# A helical minibinder against Arabidopsis Kunitz trypsin inhibitor 1

The binder covered a loop-rich surface of Kunitz trypsin inhibitor 1 from Arabidopsis thaliana. Its two helices lay across short strands bearing phenylalanines, the acidic and aromatic loops around them, and hydrophobic residues near the target's C-terminus.

Target sequence: RPDNHVEDSVGRLLRPGQTYHIVPANPETGGGIFSNSEEICPLDIFQSNNPLDLGLPIKFKSELWFVKEMNSITIEFEAPNWFLCPKESKGWRVVYSEEFKKSLIISTGGSSNPSGFQIHRVDGGAYKIVYCTNISTTTCMNVGIFTDISGARRLALTSDEALLVKFQKAATPKADLKTKLRMFPFY

Starting binder: NEELEQKILSVMYQLEQITNQLAFYRRRYARARASAGGNAEQIRYLARAIRRAQRNLAIFKRIFRVLVRQYEREERQQ

The predicted pose of the binder on its target:
């Protein structure tokens, strides 16, 4: 009988409260998922062009002790720049962009934490992320990559192929900040 | 203060990403300008994207300096 628990990239259960990188299942397609802002708030969400960039760590919010396929979840960046947006929710949400004529995924915004994201298993031990407007009808759209006119790779809802991902458990940063600061170009 | 350190690390990551994004936009802008069939809409968009990234770089540099000064003050008090 198939196990409906979502697993990380090494086959361990995905746990709410632990942090993960969202990376493409095929590393030739680029790197992990991160947020950056063309405005201070809300923060847009991109896939890195650099396969060596794991992106920003995220965590899942769920009512269960683990993440199950088909369950609605909230996705948040672990150490996001939401301290720059103190009056907005920090959960990933969907917003229609009139400029791009696409429903984009953004990192912050709105007055409450949205839910509606689900994780679905696909062949090869990979997953896709979907957004579902009504759980009872199972009306869902794939989360994929929209390459805008500048060449930037944005997370967006698509009727085409989903971005296939794995969840790589993020290393707990134990780095000495003093050491990192000494080598940082803007210090 | 672990919260302050996490904010600093987050801002450092953003500064790196904005720097990379700015370089990416500048390369594409130059390529689009040199192309005989250049897309005027793409060129205008890239020009705007470059200006936004430059502004955000400046803002995040200021935030970085504020947070680092706070961190250094707290280190001295220990």
């Amino acid at each position: 009988r198939p196990d409906n628990h979502v697993e990380d990239s090494v086959g361990r259960l995905l746990r709410p409260g632990q942090t993960y990188h969202i990376v493409p299942a095929n590393p030739e397609t680029g790197g992990g998922i991160f947020s950056n802002s063309e405005e201070i708030c809300p923060l847009d969400i991109f896939q890195s062009n650099n396969p060596l960039d794991l992106g920003l760590p995220i965590k899942f919010k769920s009512e269960l002790w683990f993440v199950k396929e088909m369950n609605s979840i909230t996705i948040e960046f672990e150490a996001p720049n939401w301290f720059l947006c103190p009056k907005e929710s920090k959960g990933w949400r969907v917003v229609y962009s009139e400029e791009f004529k696409k429903s984009l995924i953004i990192s912050t915004g709105g007055s409450s934490n949205p839910s509606g994201f689900q994780i679905h298993r696909v062949d090869g031990g990979a997953y896709k992320i979907v957004y579902c407007t009504n759980i009872s009808t199972t009306t869902c759209m794939n989360v994929g990559i929209f390459t805008d006119i500048s060449g930037a790779r944005r997370l967006a809802l698509t009727s085409d192929e989903a971005l296939l991902v794995k969840f790589q458990k993020a290393a707990t940063p134990k780095a000495d900040l003093k050491t990192k600061l000494r080598m940082f170009p803007f210090y | 203060n672990e919260e302050l350190e996490q904010k600093i690390l987050s801002v450092m990551y953003q500064l790196e990403q904005i720097t990379n994004q700015l370089a990416f936009y500048r390369r594409r802008y130059a390529r689009a300008r040199a192309s005989a069939g250049g897309n005027a809409e793409q060129i205008r968009y890239l020009a705007r994207a470059i200006r936004r990234a430059q502004r955000n770089l400046a803002i995040f540099k200021r935030i970085f300096r504020v947070l680092v000064r706070q961190y250094e003050r707290e280190e001295r008090q220990q």

Every statement about binding here rests on scoring the interfaces of predicted structures, and nothing was measured. Each mutant was made from, and compared with, the incumbent, the best design up to that point.

## The strands and neighbouring loops

The first mutant carried Q17R, replacing a helix 1 glutamine that rested on target F34. It was predicted to bind better and became the incumbent. The arginine stayed on target F34, reached N36 and formed a salt bridge with D53. Its length probably suited the site, letting the aliphatic stem cover the ring while the charged tip met the carboxylate.

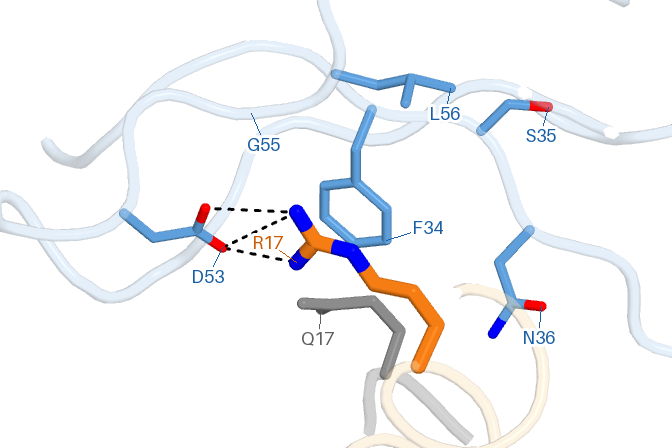
Q17R, with the old side chain in gray, the new one in orange, and target residues including F34, N36 and D53 in blue. Each close-up shows one of several predicted models, with close polar atoms joined by dashes; the discussion ignores those that don't recur across predictions.

Q14M came with A53Q. Binder Q14 only grazed target S35, N36 and L43, and A53 in helix 2 had no stable partner. Predicted binding was about the same, so neither was kept. The methionine settled against target N36, S37 and N81, while the new glutamine hardly engaged. Binder Q21 lost its hydrogen bond to target N36, which may have offset the added packing.

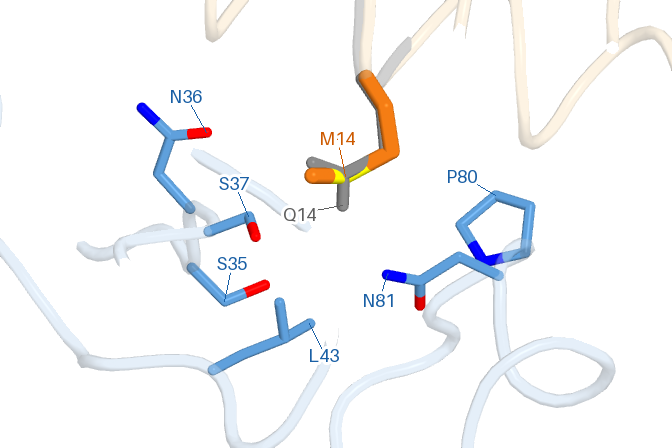
Q14M beside target N36, S37 and N81.

## The aromatic loop and the C-terminal segment

K7L and L15W altered helix 1, where the lysine lay against target F83 and the leucine against F184 and F186. This mutant was predicted to bind much like the incumbent, which stayed. Both new side chains kept the same partners, suggesting that the larger tryptophan found little extra to grip.

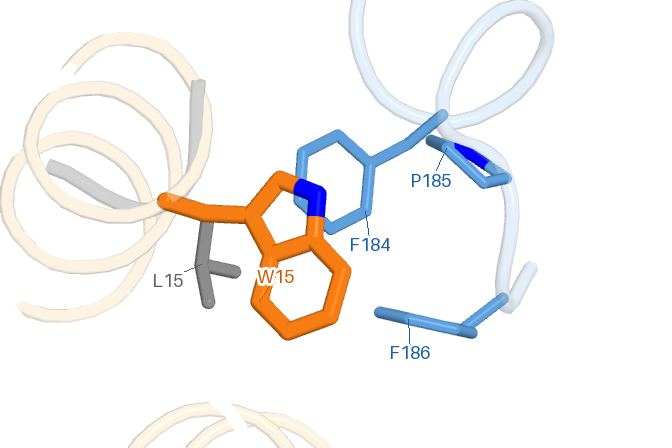
L15W with target F184, P185 and F186.

L9E and F24A replaced a leucine touching target L177 and, farther along helix 1, a phenylalanine covering target S150, G151 and A152. The pair was predicted to bind far worse and was dropped. The glutamate left target L177 for K174 and a salt bridge with K180, and the alanine made no lasting contact. Lost hydrophobic packing is a plausible cause, though either site could have been responsible.

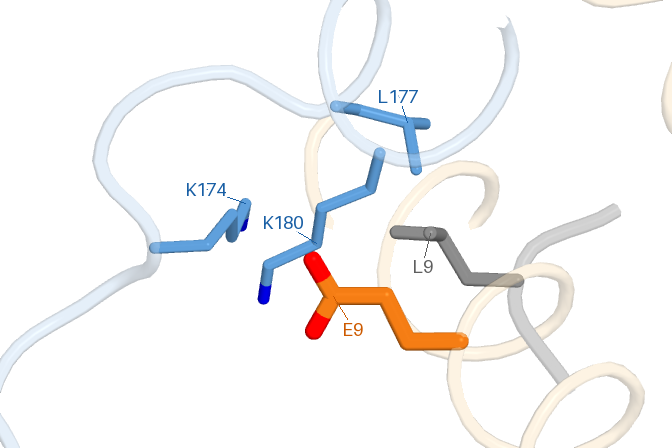
L9E among target K174, L177 and K180.

K7M changed the residue on target F83, while N56L replaced a helix 2 asparagine that hydrogen-bonded to the backbone of target S37 and E38. The prediction hardly moved, and the incumbent stood. The methionine met target W82 as well as F83, but the leucine side chain, unable to hydrogen-bond, merely brushed N36 and S37. The binder also shifted on the target, making any trade-off hard to assign.

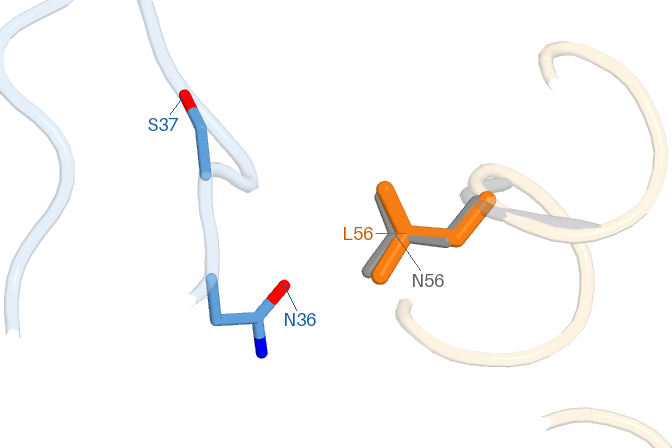
N56L near target N36 and S37, with the old binder superimposed on the new pose.

K7I alone put a branched side chain in place of the lysine on target F83. It was predicted to bind about equally well and was not retained. Isoleucine touched the same ring, so the lysine's methylene groups probably already supplied comparable packing.

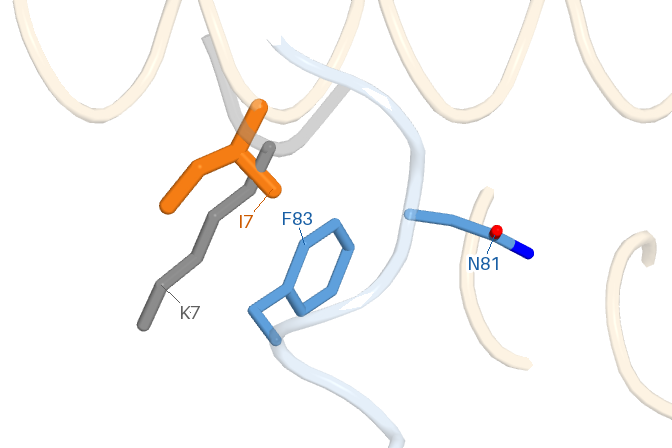
K7I next to target N81 and F83.

## The target's I149 loop and the strand face

Q6R replaced a helix 1 glutamine with no regular contact, and Q42R a helix 2 glutamine that leaned on target I149 and hydrogen-bonded to its backbone. Predicted binding was essentially unchanged, as was the incumbent. Binder R6 found no partner and R42 reproduced the glutamine's contacts. Neither charge formed a salt bridge, perhaps explaining the lack of benefit.

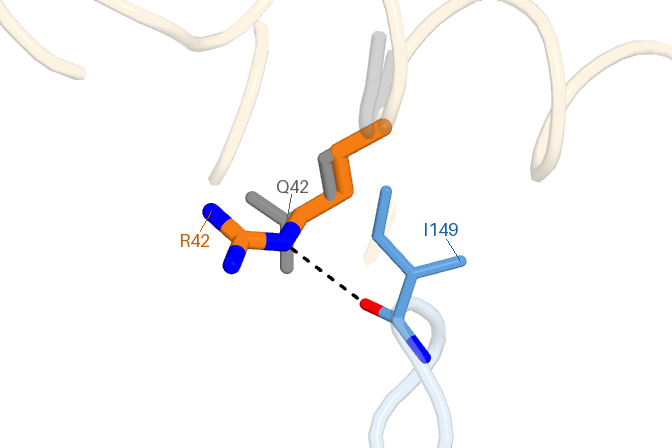
Q42R alongside target I149.

E5N and Q21F came together in helix 1, where the glutamate touched target L177 and the glutamine hydrogen-bonded to target N36. Predicted to bind better, this mutant became the incumbent, carrying both substitutions along with Q17R. The asparagine remained on target L177, while the phenylalanine spread over F34, N36 and F46. Packing among aromatic rings is an attractive explanation, although neither substitution was tested alone.

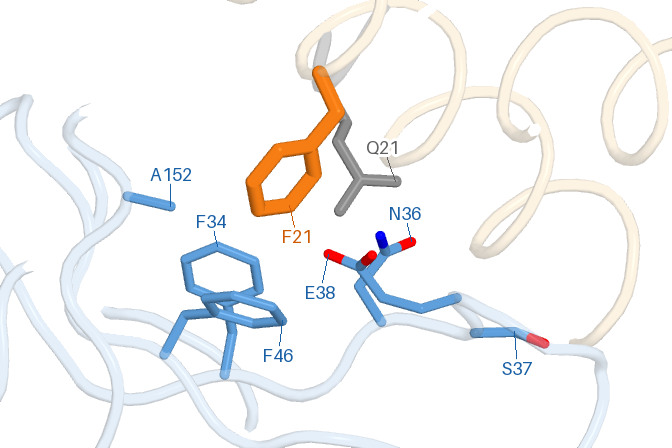
Q21F with surrounding target residues, including F34, N36 and F46.

R28H replaced a helix 1 arginine hydrogen-bonded to the backbone of target S150, and L67W a helix 2 leucine that skimmed target F83. The mutant was predicted to bind neither better nor worse and was set aside. Histidine preserved the hydrogen bond, and tryptophan remained at the fringe of the interface despite its bulk.

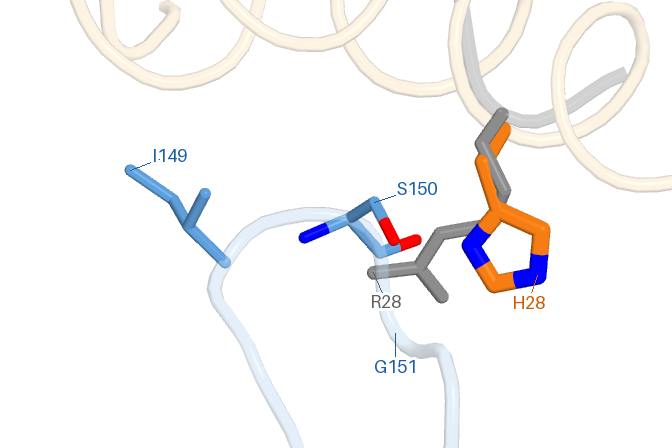
R28H beside target I149, S150 and G151.

## The hydrophobic contacts of helix 1

K7L and V11L changed residues a helical turn apart, both resting on target F83. Together they were predicted to bind slightly better, and both passed into the new incumbent. Each leucine contacted that ring, and binder L11 also reached target W82. The longer reach may account for the small gain, but V11L was not tested separately.

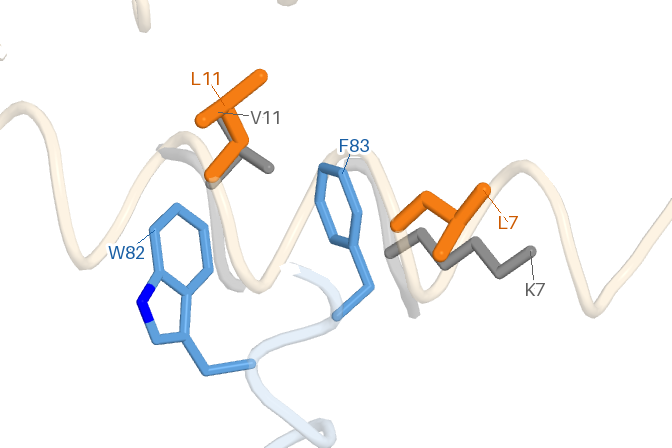
V11L and K7L with target W82 and F83.

F21P replaced the ring lying on target F34, N36 and F46, while K61V replaced a helix 2 lysine against target F186. The outcome was far worse predicted binding, and the incumbent stayed. Valine still met target F186, but proline kept only N36. Proline lacks a backbone amide hydrogen and may have distorted the helix as well as removing aromatic packing, though a cost from K61V cannot be excluded.

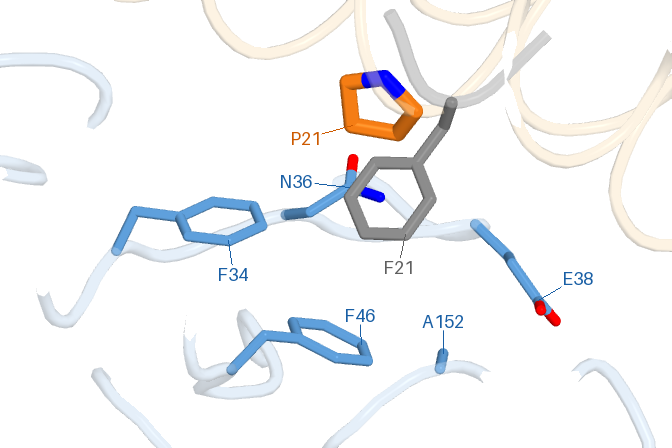
F21P facing target F34, N36 and F46.

I8F was paired with L46N. The isoleucine sat on target L177, and the leucine, in helix 2, on target S150. This mutant was predicted to bind far worse and was discarded. Phenylalanine contacted target L177 and L181, while asparagine scarcely reached S150. The pose shifted, and binder L11 lost target W82 and F83. Added bulk at one site or lost nonpolar contact at the other may have unseated the helices.

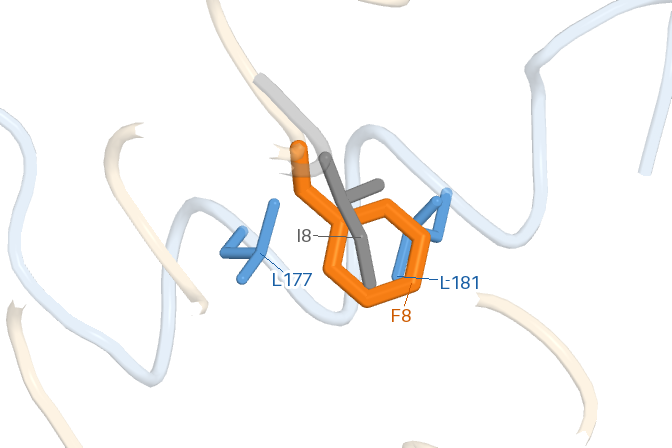
I8F beside target L177 and L181, with the old binder superimposed on the new pose.

## Around target F83 and F100

L7M exchanged the leucine on target F83 for a more flexible side chain. It made no appreciable difference to predicted binding, so leucine remained. Methionine touched the same ring, consistent with a tolerant position.

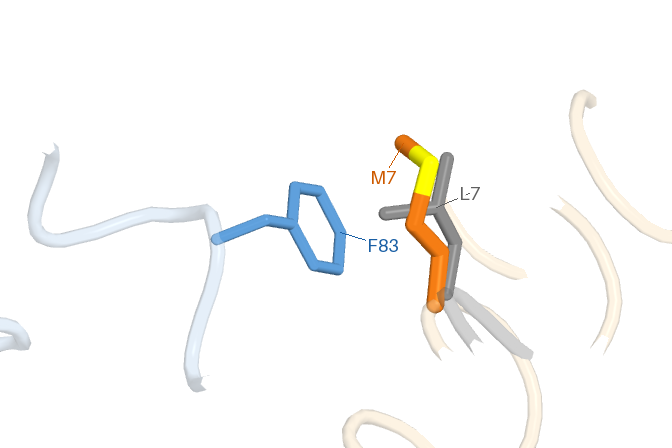
L7M against target F83.

L7K restored the original residue beside target F83, and Y45A shortened a helix 2 tyrosine that contacted target F100, I149 and S150. The mutant was predicted to bind about as well as the incumbent and did not replace it. Lysine still lay on target F83, whereas alanine made only glancing contact with I149 and S150. The contacts do not explain why losing the ring was tolerated.

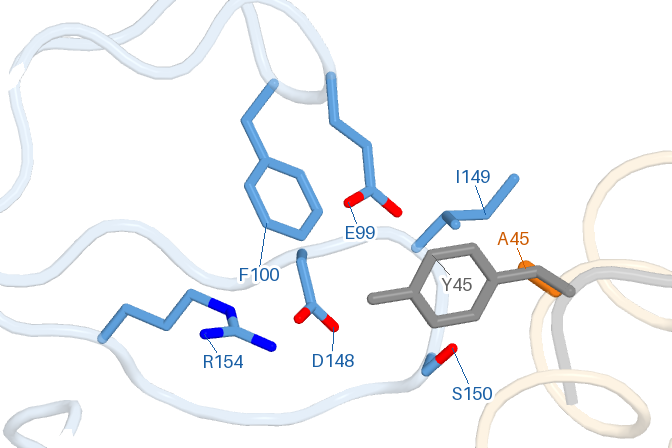
Y45A near target F100, I149 and S150.

## The whole interface

The best design combined E5N, K7L, V11L, Q17R and Q21F, all in helix 1. It was predicted to bind far better than the starting binder, and its interface was modelled with confidence.

Final binder: NEELNQLILSLMYQLERITNFLAFYRRRYARARASAGGNAEQIRYLARAIRRAQRNLAIFKRIFRVLVRQYEREERQQ

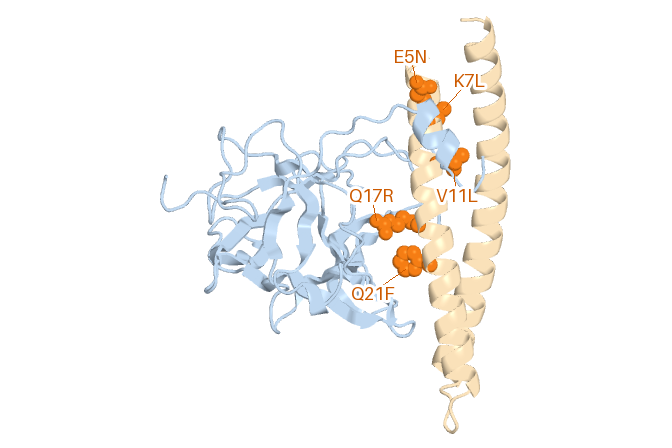
The final complex, with the target in pale blue, the binder in pale orange and side chains that differ from the start as orange spheres.

The predictions favored a binder with arginine at position 17, spanning target F34 and D53, the only gain traced to a single substitution. Paired substitutions also pointed to an aromatic residue at binder position 21, against target F34 and F46, and more weakly to leucine at 11, against target W82 and F83. Binder M12, L15 and F64 supplied hydrophobic cover for the target's C-terminal segment, and binder R52 paired with target E38 and E39, although the need for these contacts was not tested.

Binder position 7 accepted lysine or several aliphatic residues, and larger side chains at 15 and 67 brought no evident gain. The predictions favored keeping aliphatic residues at binder positions 8, 9 and 46 and phenylalanine at 24. They disfavored proline at 21, extra bulk at 8, polar residues at 9 or 46, and truncation at 24, with the caution that each was seen only alongside another substitution.